# Mutations in an antibody Fv against a Nostocales DUF3349 domain-containing protein

Target sequence: MTTEGTPVNIPQTALAALVDVFVQKGHPPQYAEAMATSIIFQTDLDLRNAQIANLLGWLKQEHNDIYPSALDVVGKTSEEFERRVQEG

Starting Fv: VH: EVQLVESGAEVKKPGSSVKVSCKASGDIFSAFTTSWVRQAPGQGLEWMGGITLLIGLINYAQKFQGRVTITADESTSTAYMELSSLRSEDTAVYYCARDFYPPPPSRIYAHGMDVWGQGTTVTVSS VL: QSALTQPASVSGSLGQSVTISCTGSSSDDGIFLGFSWYQQHPGKAPNLMIYDTNRASGVSNRFSGSKSGNTASLTISGLQAEDEADYYCSSKLLDNMRVFGGGTKLTVL

The site on the DUF3349 protein is almost entirely helical. In the starting design, the heavy chain meets target Val21, Phe22 and the stretch from Ala34 to Asn49, largely through CDR-H3. The light chain covers hydrophobic target residues, including Ile52, Leu71 and Val74, and forms salt bridges with target Asp46 and Lys60.

All structures and binding effects here are model predictions, and experiments might show otherwise. Numbering is sequential along each chain, with binder residues labelled heavy or light. Each step is made on, and compared with, the best design so far, called the template.

## Step 1: heavy Ile28Val and light Gly30Leu

Heavy Ile28Val with light Gly30Leu scores above the starting design and becomes the template. In CDR-H1, valine is a carbon smaller than isoleucine but still rests against target Val21 and Phe22. Light position 30, in CDR-L1, has no stable target contact before or after. The contacts do not explain the gain.

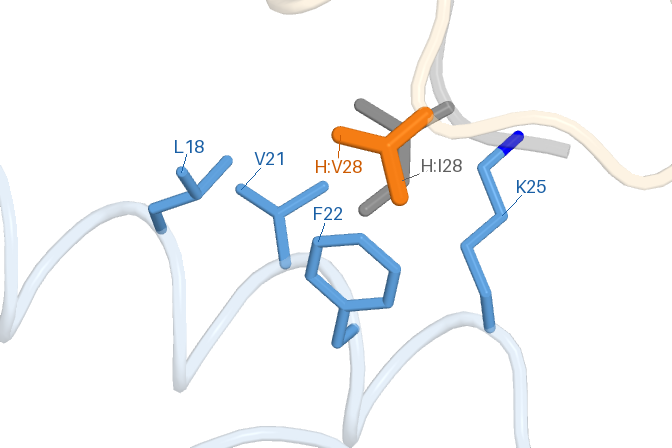
Heavy Ile28Val, with the old side chain gray, the new one orange, and target Leu18, Val21, Phe22 and Lys25 blue. These views use one predicted model apiece and draw its polar contacts as dashes; the description keeps to bonds found in a majority of the models.

## Step 2: heavy Ser106Thr and light Leu94Asn

With heavy Ser106Thr and light Leu94Asn, computed binding goes down sharply, and the template stands. The CDR-L3 leucine lies against target Asn49, Ala53 and Val74, whereas polar asparagine only grazes Asn49 and Leu56. Heavy position 106, in CDR-H3, trades a faint contact with target Ser38 for one with Gln86. Lost hydrophobic packing is the likelier cause, although neither mutation is tested alone.

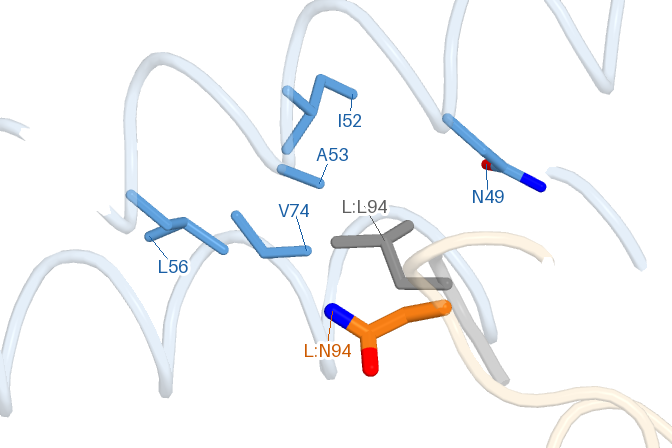
Light Leu94Asn beside target Asn49, Ala53, Leu56 and Val74.

## Step 3: heavy Phe100Trp and Pro104Asp

The predicted effect of heavy Phe100Trp and Pro104Asp is positive, and both CDR-H3 mutations are kept. Tryptophan just reaches target Met35, where phenylalanine has no stable contact. Heavy position 104 goes from brushing target Ala34 to making a backbone hydrogen bond with Ser38. Replacing proline frees an amide hydrogen and relaxes the backbone, which may help the loop settle.

Elsewhere, heavy Tyr101 gains packing with target Ser38, and heavy Pro105 with target Thr37. Heavy Asp27 gains a hydrogen bond to target His27, while heavy Val28 loses target Val21. Neither mutation can be credited separately.

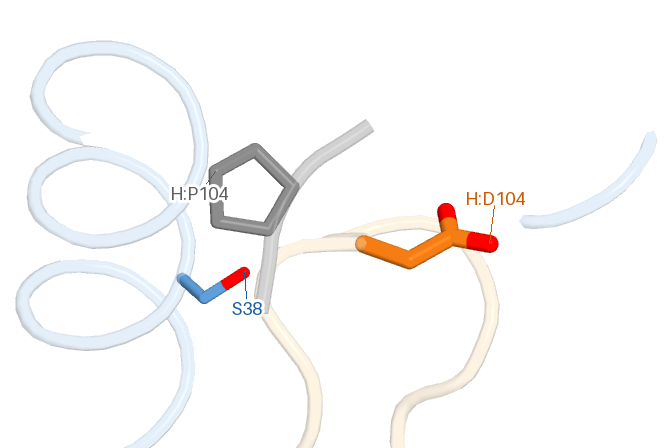
Heavy Pro104Asp near target Ser38, with the old binder laid onto the new pose.

## Step 4: heavy Val28Ile and Trp100Phe

The double reversion heavy Val28Ile and Trp100Phe scores below the template and is dropped. Isoleucine adds target Leu18 and Val21 to its contact with Phe22, and phenylalanine grazes target Met35 as tryptophan does. However, heavy Phe32 leaves target Met35, and heavy Asp104 loses its bond to target Ser38. Extra packing at the edge apparently cannot offset these losses.

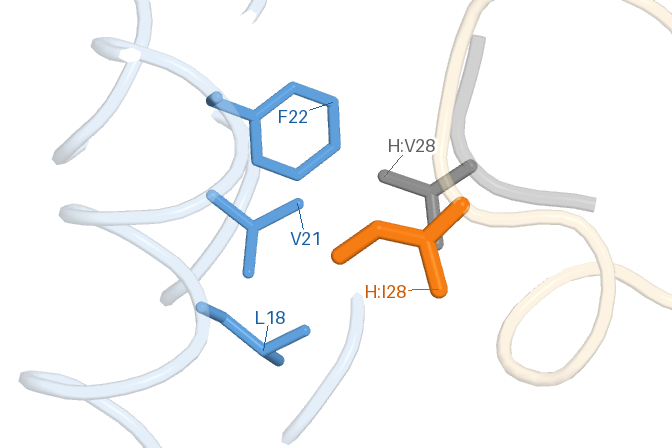
Heavy Val28Ile with target Leu18, Val21 and Phe22.

## Step 5: heavy Arg107Gly

Computed binding goes down with heavy Arg107Gly, so arginine stays. Either residue makes only marginal contact with target Gln42 and Gln86. Yet heavy Tyr101 loses its packing against target Ser38 and Ile39, and heavy Phe32 loses target Met35. Flexible glycine may loosen CDR-H3, making the cost indirect.

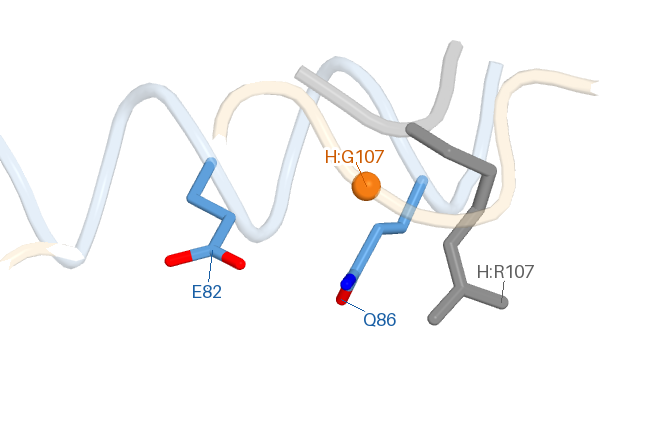
Heavy Arg107Gly near target Glu82 and Gln86.

## Step 6: heavy Tyr101Phe

Heavy Tyr101Phe scores above the template and is carried forward. This CDR-H3 ring keeps its contacts with target Ser38, Ile39 and Gln42 and adds Met35. Removing the hydroxyl probably lets it fit better against the nonpolar methionine and isoleucine side chains.

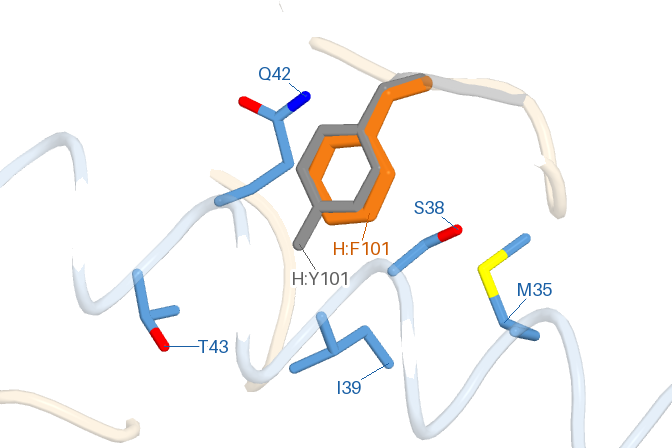
Heavy Tyr101Phe among target Met35, Ser38, Ile39 and Gln42.

## Step 7: heavy Val28Ile and Phe101Lys

Together, heavy Val28Ile and Phe101Lys have a strongly negative predicted effect, and neither is kept. Isoleucine again adds target Leu18 and Val21, but lysine gives up the ring's packing and merely skims target Ser38 and Gln42.

Heavy Pro102 and Asp104 lose their backbone bonds to target Ser38, and heavy Pro105 leaves target Thr37, although heavy Tyr109 gains contacts with target Leu45 and Glu82. A flexible, charged chain in place of the ring plausibly unseats this part of the loop.

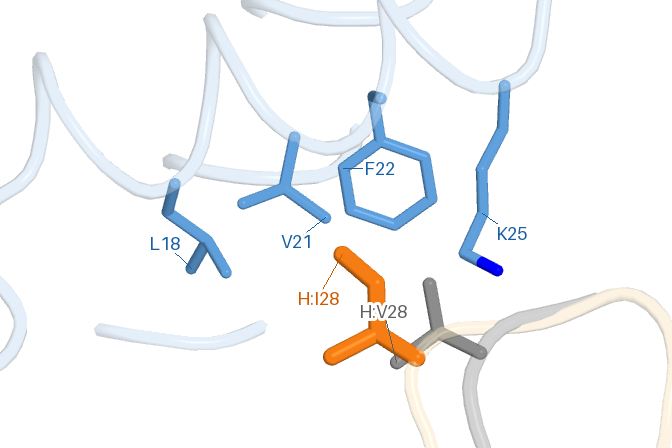
Heavy Val28Ile beside target Leu18, Val21, Phe22 and Lys25.

## Step 8: heavy Tyr109Trp and light Asp29Thr

Heavy Tyr109Trp with light Asp29Thr scores below the template, which is retained. In the template, this CDR-H3 tyrosine lies against target Glu82 and hydrogen bonds to the backbone of Ser78. Tryptophan bonds to Glu82 instead and adds packing with target Leu45. In CDR-L1, threonine exchanges a salt bridge to target Lys60 and contact with Tyr67 for contact with Leu71. Either trade could account for the decline.

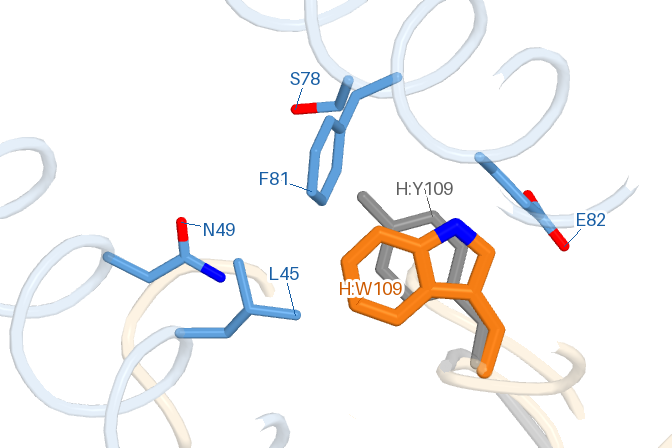
Heavy Tyr109Trp with target Leu45, Ser78 and Glu82.

## Step 9: heavy Ser106Tyr and light Asp95Glu

For heavy Ser106Tyr and light Asp95Glu, the predicted effect is negative, and both are discarded. Tyrosine packs against target Val85, which serine only brushes, and heavy Tyr109 gains target Leu45. Either acid at light position 95, in CDR-L3, scarcely reaches target Ala53. These contacts leave the loss unexplained.

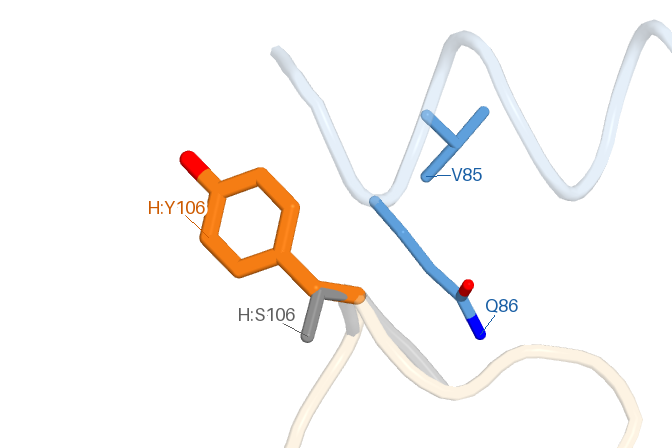
Heavy Ser106Tyr near target Val85 and Gln86.

## Step 10: heavy Asp27Met

Heavy Asp27Met leaves computed binding about level, and the template is unchanged. The CDR-H1 hydrogen bond to target His27 gives way to a glancing contact with Lys25. That bond seems to contribute little, perhaps because water competes for it.

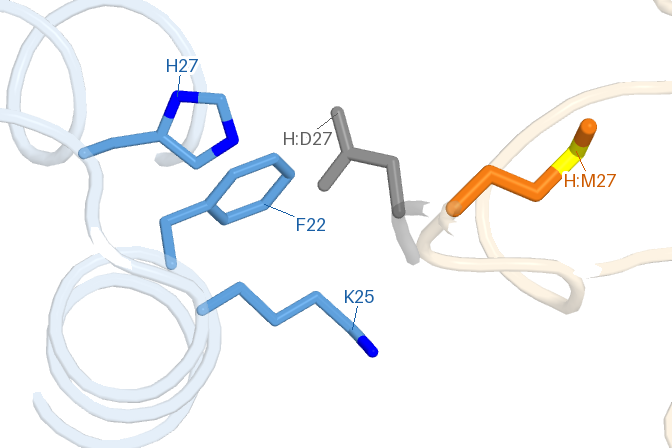
Heavy Asp27Met beside target Phe22, Lys25 and His27.

## Step 11: heavy Phe101Tyr and Ile108Val

When heavy Phe101Tyr and Ile108Val are combined, computed binding goes down, so neither is adopted. Tyrosine holds target Ile39 and Gln42 but loses Met35 and Ser38. Heavy Ile108 lies against target Phe41, Leu45, Phe81, Glu82 and Val85. The shorter valine loses Leu45 and Glu82, along with a backbone bond to target Gln42. Step 6 already disfavors the tyrosine, so valine's own cost is uncertain.

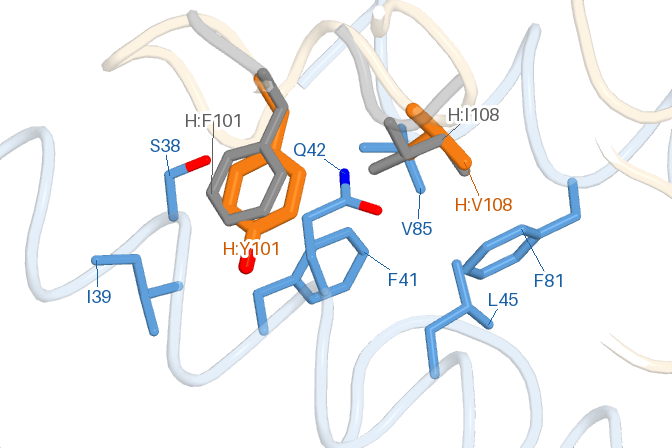
Heavy Ile108Val and Phe101Tyr with target Ile39, Phe41, Gln42, Leu45 and Phe81.

## Step 12: heavy Phe101Arg and light Arg98Tyr

The variant with heavy Phe101Arg and light Arg98Tyr scores far below the template and is set aside. The new arginine hydrogen bonds to target Gln42 and forms a salt bridge with Asp46, but abandons Met35, Ser38 and Ile39. Heavy Asp104 and Ile108 lose their backbone bonds to the target, and heavy Ala31 loses target Ile39. Light position 98, in CDR-L3, has no lasting target contact either way. New polar bonds appear to be a poor substitute for the ring, though the light mutation may also contribute.

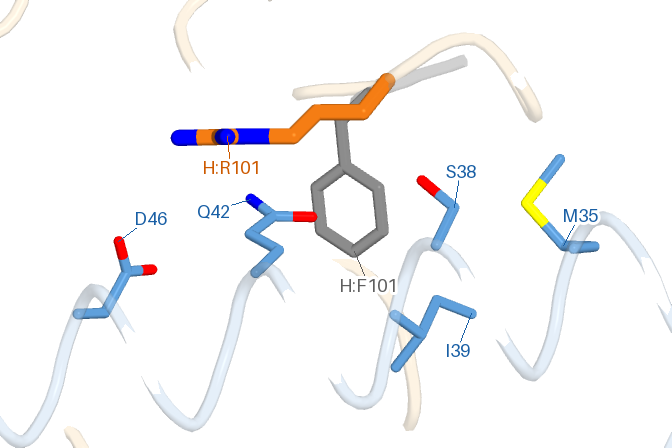
Heavy Phe101Arg among target Met35, Ile39, Gln42 and Asp46.

## Step 13: light Asp29Thr and Leu94Phe

The predicted effect of light Asp29Thr and Leu94Phe is roughly neutral, and the template stays. Threonine touches target Lys60 without the salt bridge and loses Tyr67. Phenylalanine keeps target Asn49 and Val74 while swapping Ala53 for Ile52. The salt bridge may be dispensable and a larger hydrophobic residue acceptable, or opposing effects may cancel.

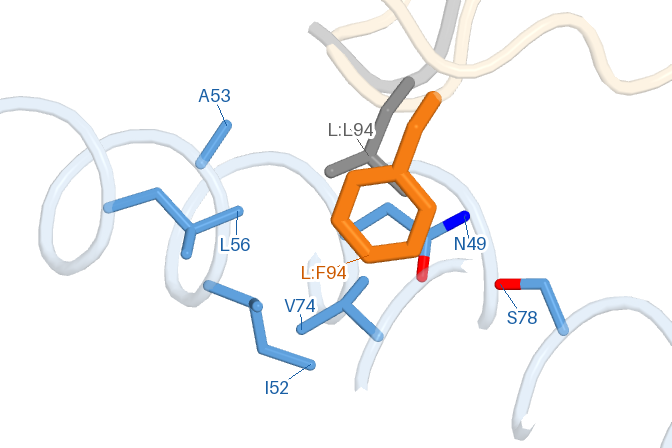
Light Leu94Phe beside target Asn49, Ile52, Ala53 and Val74.

## Step 14: heavy Gly56Asp and Ser106Pro

Computed binding goes down steeply with heavy Gly56Asp and Ser106Pro, and both are dropped. Heavy position 56, in CDR-H2, still has no stable target contact, and proline, like serine, only grazes target Val85.

Elsewhere, heavy Asp27, Ala31 and Phe101 lose target His27, Ile39 and Met35, respectively. Heavy Trp100 gains target Ile39, and heavy His111 bonds to target Gln42. Removing glycine and adding proline both restrict the backbone, so either could distort a loop.

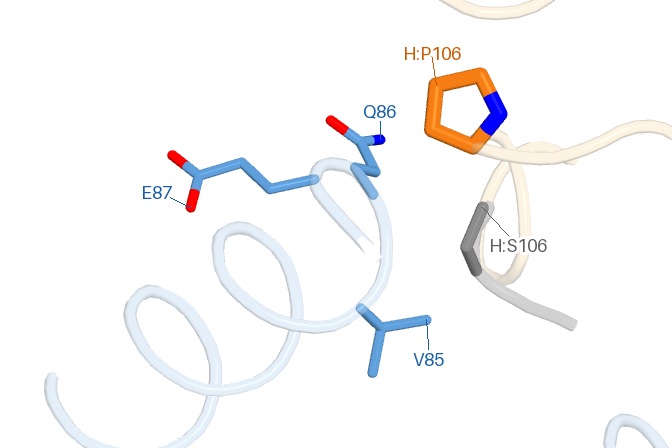
Heavy Ser106Pro near target Val85, Gln86 and Glu87, with the old binder laid onto the new pose.

## Step 15: heavy Asp104Ser and Pro105Leu

Heavy Asp104Ser with Pro105Leu scores far below the template and is not kept. Serine preserves the backbone bond to target Ser38, but leucine contacts target Phe41 in place of Thr37, and heavy Pro102 loses its own bond to Ser38. The loop may need the rigid proline, the aspartate side chain, or both.

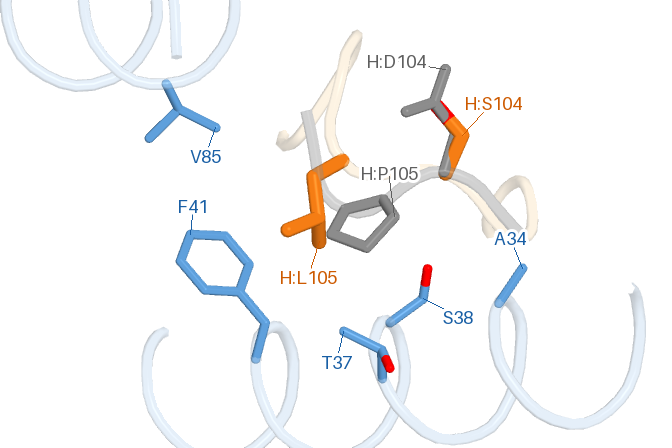
Heavy Pro105Leu and Asp104Ser with target Thr37, Ser38 and Phe41.

## Step 16: heavy Asp104Gln

Heavy Asp104Gln has a large negative predicted effect, so aspartate remains. Glutamine loses the backbone bond to target Ser38 and finds no stable replacement. Heavy Phe101, Pro105 and Tyr109 lose target Met35, Thr37 and Ser78, respectively, while heavy Asp27 gains target Phe22 and heavy Tyr109 gains target Leu45. Glutamine also has a backbone amide hydrogen, so that alone is insufficient. The short, acidic side chain probably supports the loop's shape.

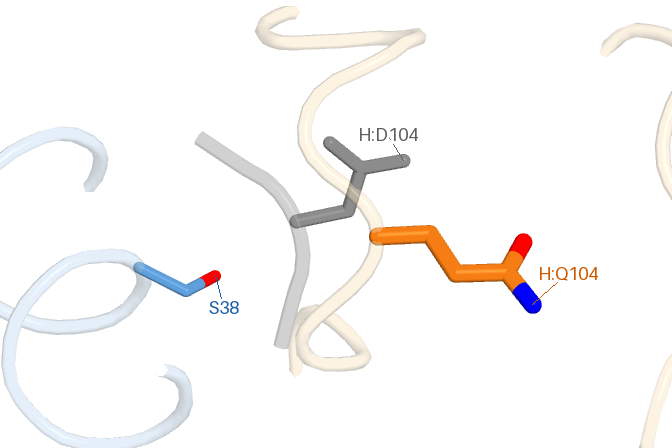
Heavy Asp104Gln near target Ser38.

## Step 17: light Lys92Asn

With light Lys92Asn, computed binding goes down, and lysine is retained. The CDR-L3 salt bridge to target Asp46 disappears, and the shorter, neutral asparagine makes no lasting target contact. This single mutation suggests that the charge pair is useful.

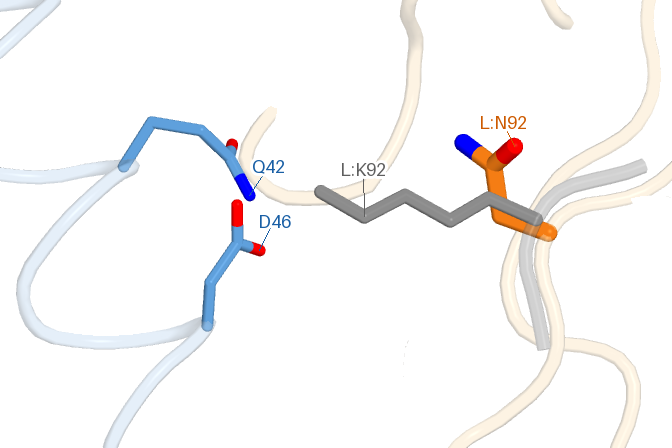
Light Lys92Asn beside target Gln42 and Asp46.

## The final design and what the predictions favor

The best design is the template from step 6, which scores far above the start. It carries heavy Ile28Val, Phe100Trp, Tyr101Phe and Pro104Asp, together with light Gly30Leu.

Final Fv: VH: EVQLVESGAEVKKPGSSVKVSCKASGDVFSAFTTSWVRQAPGQGLEWMGGITLLIGLINYAQKFQGRVTITADESTSTAYMELSSLRSEDTAVYYCARDWFPPDPSRIYAHGMDVWGQGTTVTVSS VL: QSALTQPASVSGSLGQSVTISCTGSSSDDLIFLGFSWYQQHPGKAPNLMIYDTNRASGVSNRFSGSKSGNTASLTISGLQAEDEADYYCSSKLLDNMRVFGGGTKLTVL

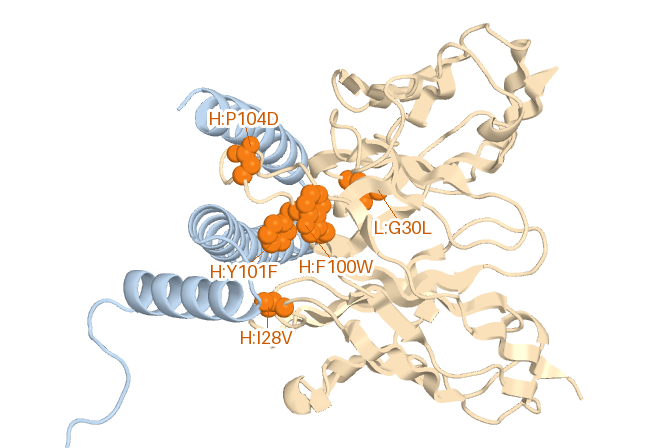
The final complex, with the target pale blue, the binder pale orange and side chains that differ from the start as orange spheres.

The predictions favor a CDR-H3 fitted closely to the target helix around Met35, Ser38 and Gln42. The clearest preferences are a nonpolar ring, phenylalanine, at heavy position 101 and a short acid, aspartate, at heavy 104, with backbone bonds from heavy Pro102 and Asp104 to target Ser38. Paired mutations give weaker support to rigid heavy Pro105 and to hydrophobic heavy Ile108 against target Phe41, Leu45 and Phe81.

On the light chain, the predictions favor a positive charge at position 92, opposite target Asp46, and probably a sizeable hydrophobic residue at 94, near target Val74. The polar bond of heavy Asp27 appears replaceable, and that of light Asp29 may be too.

The changes to avoid are long, positively charged side chains at heavy 101, glutamine at heavy 104, glycine at heavy 107 and asparagine at light 92 or, less certainly, 94. Added contacts at the edge of the site do not raise computed binding in variants that lose their hold on the helix around target Ser38.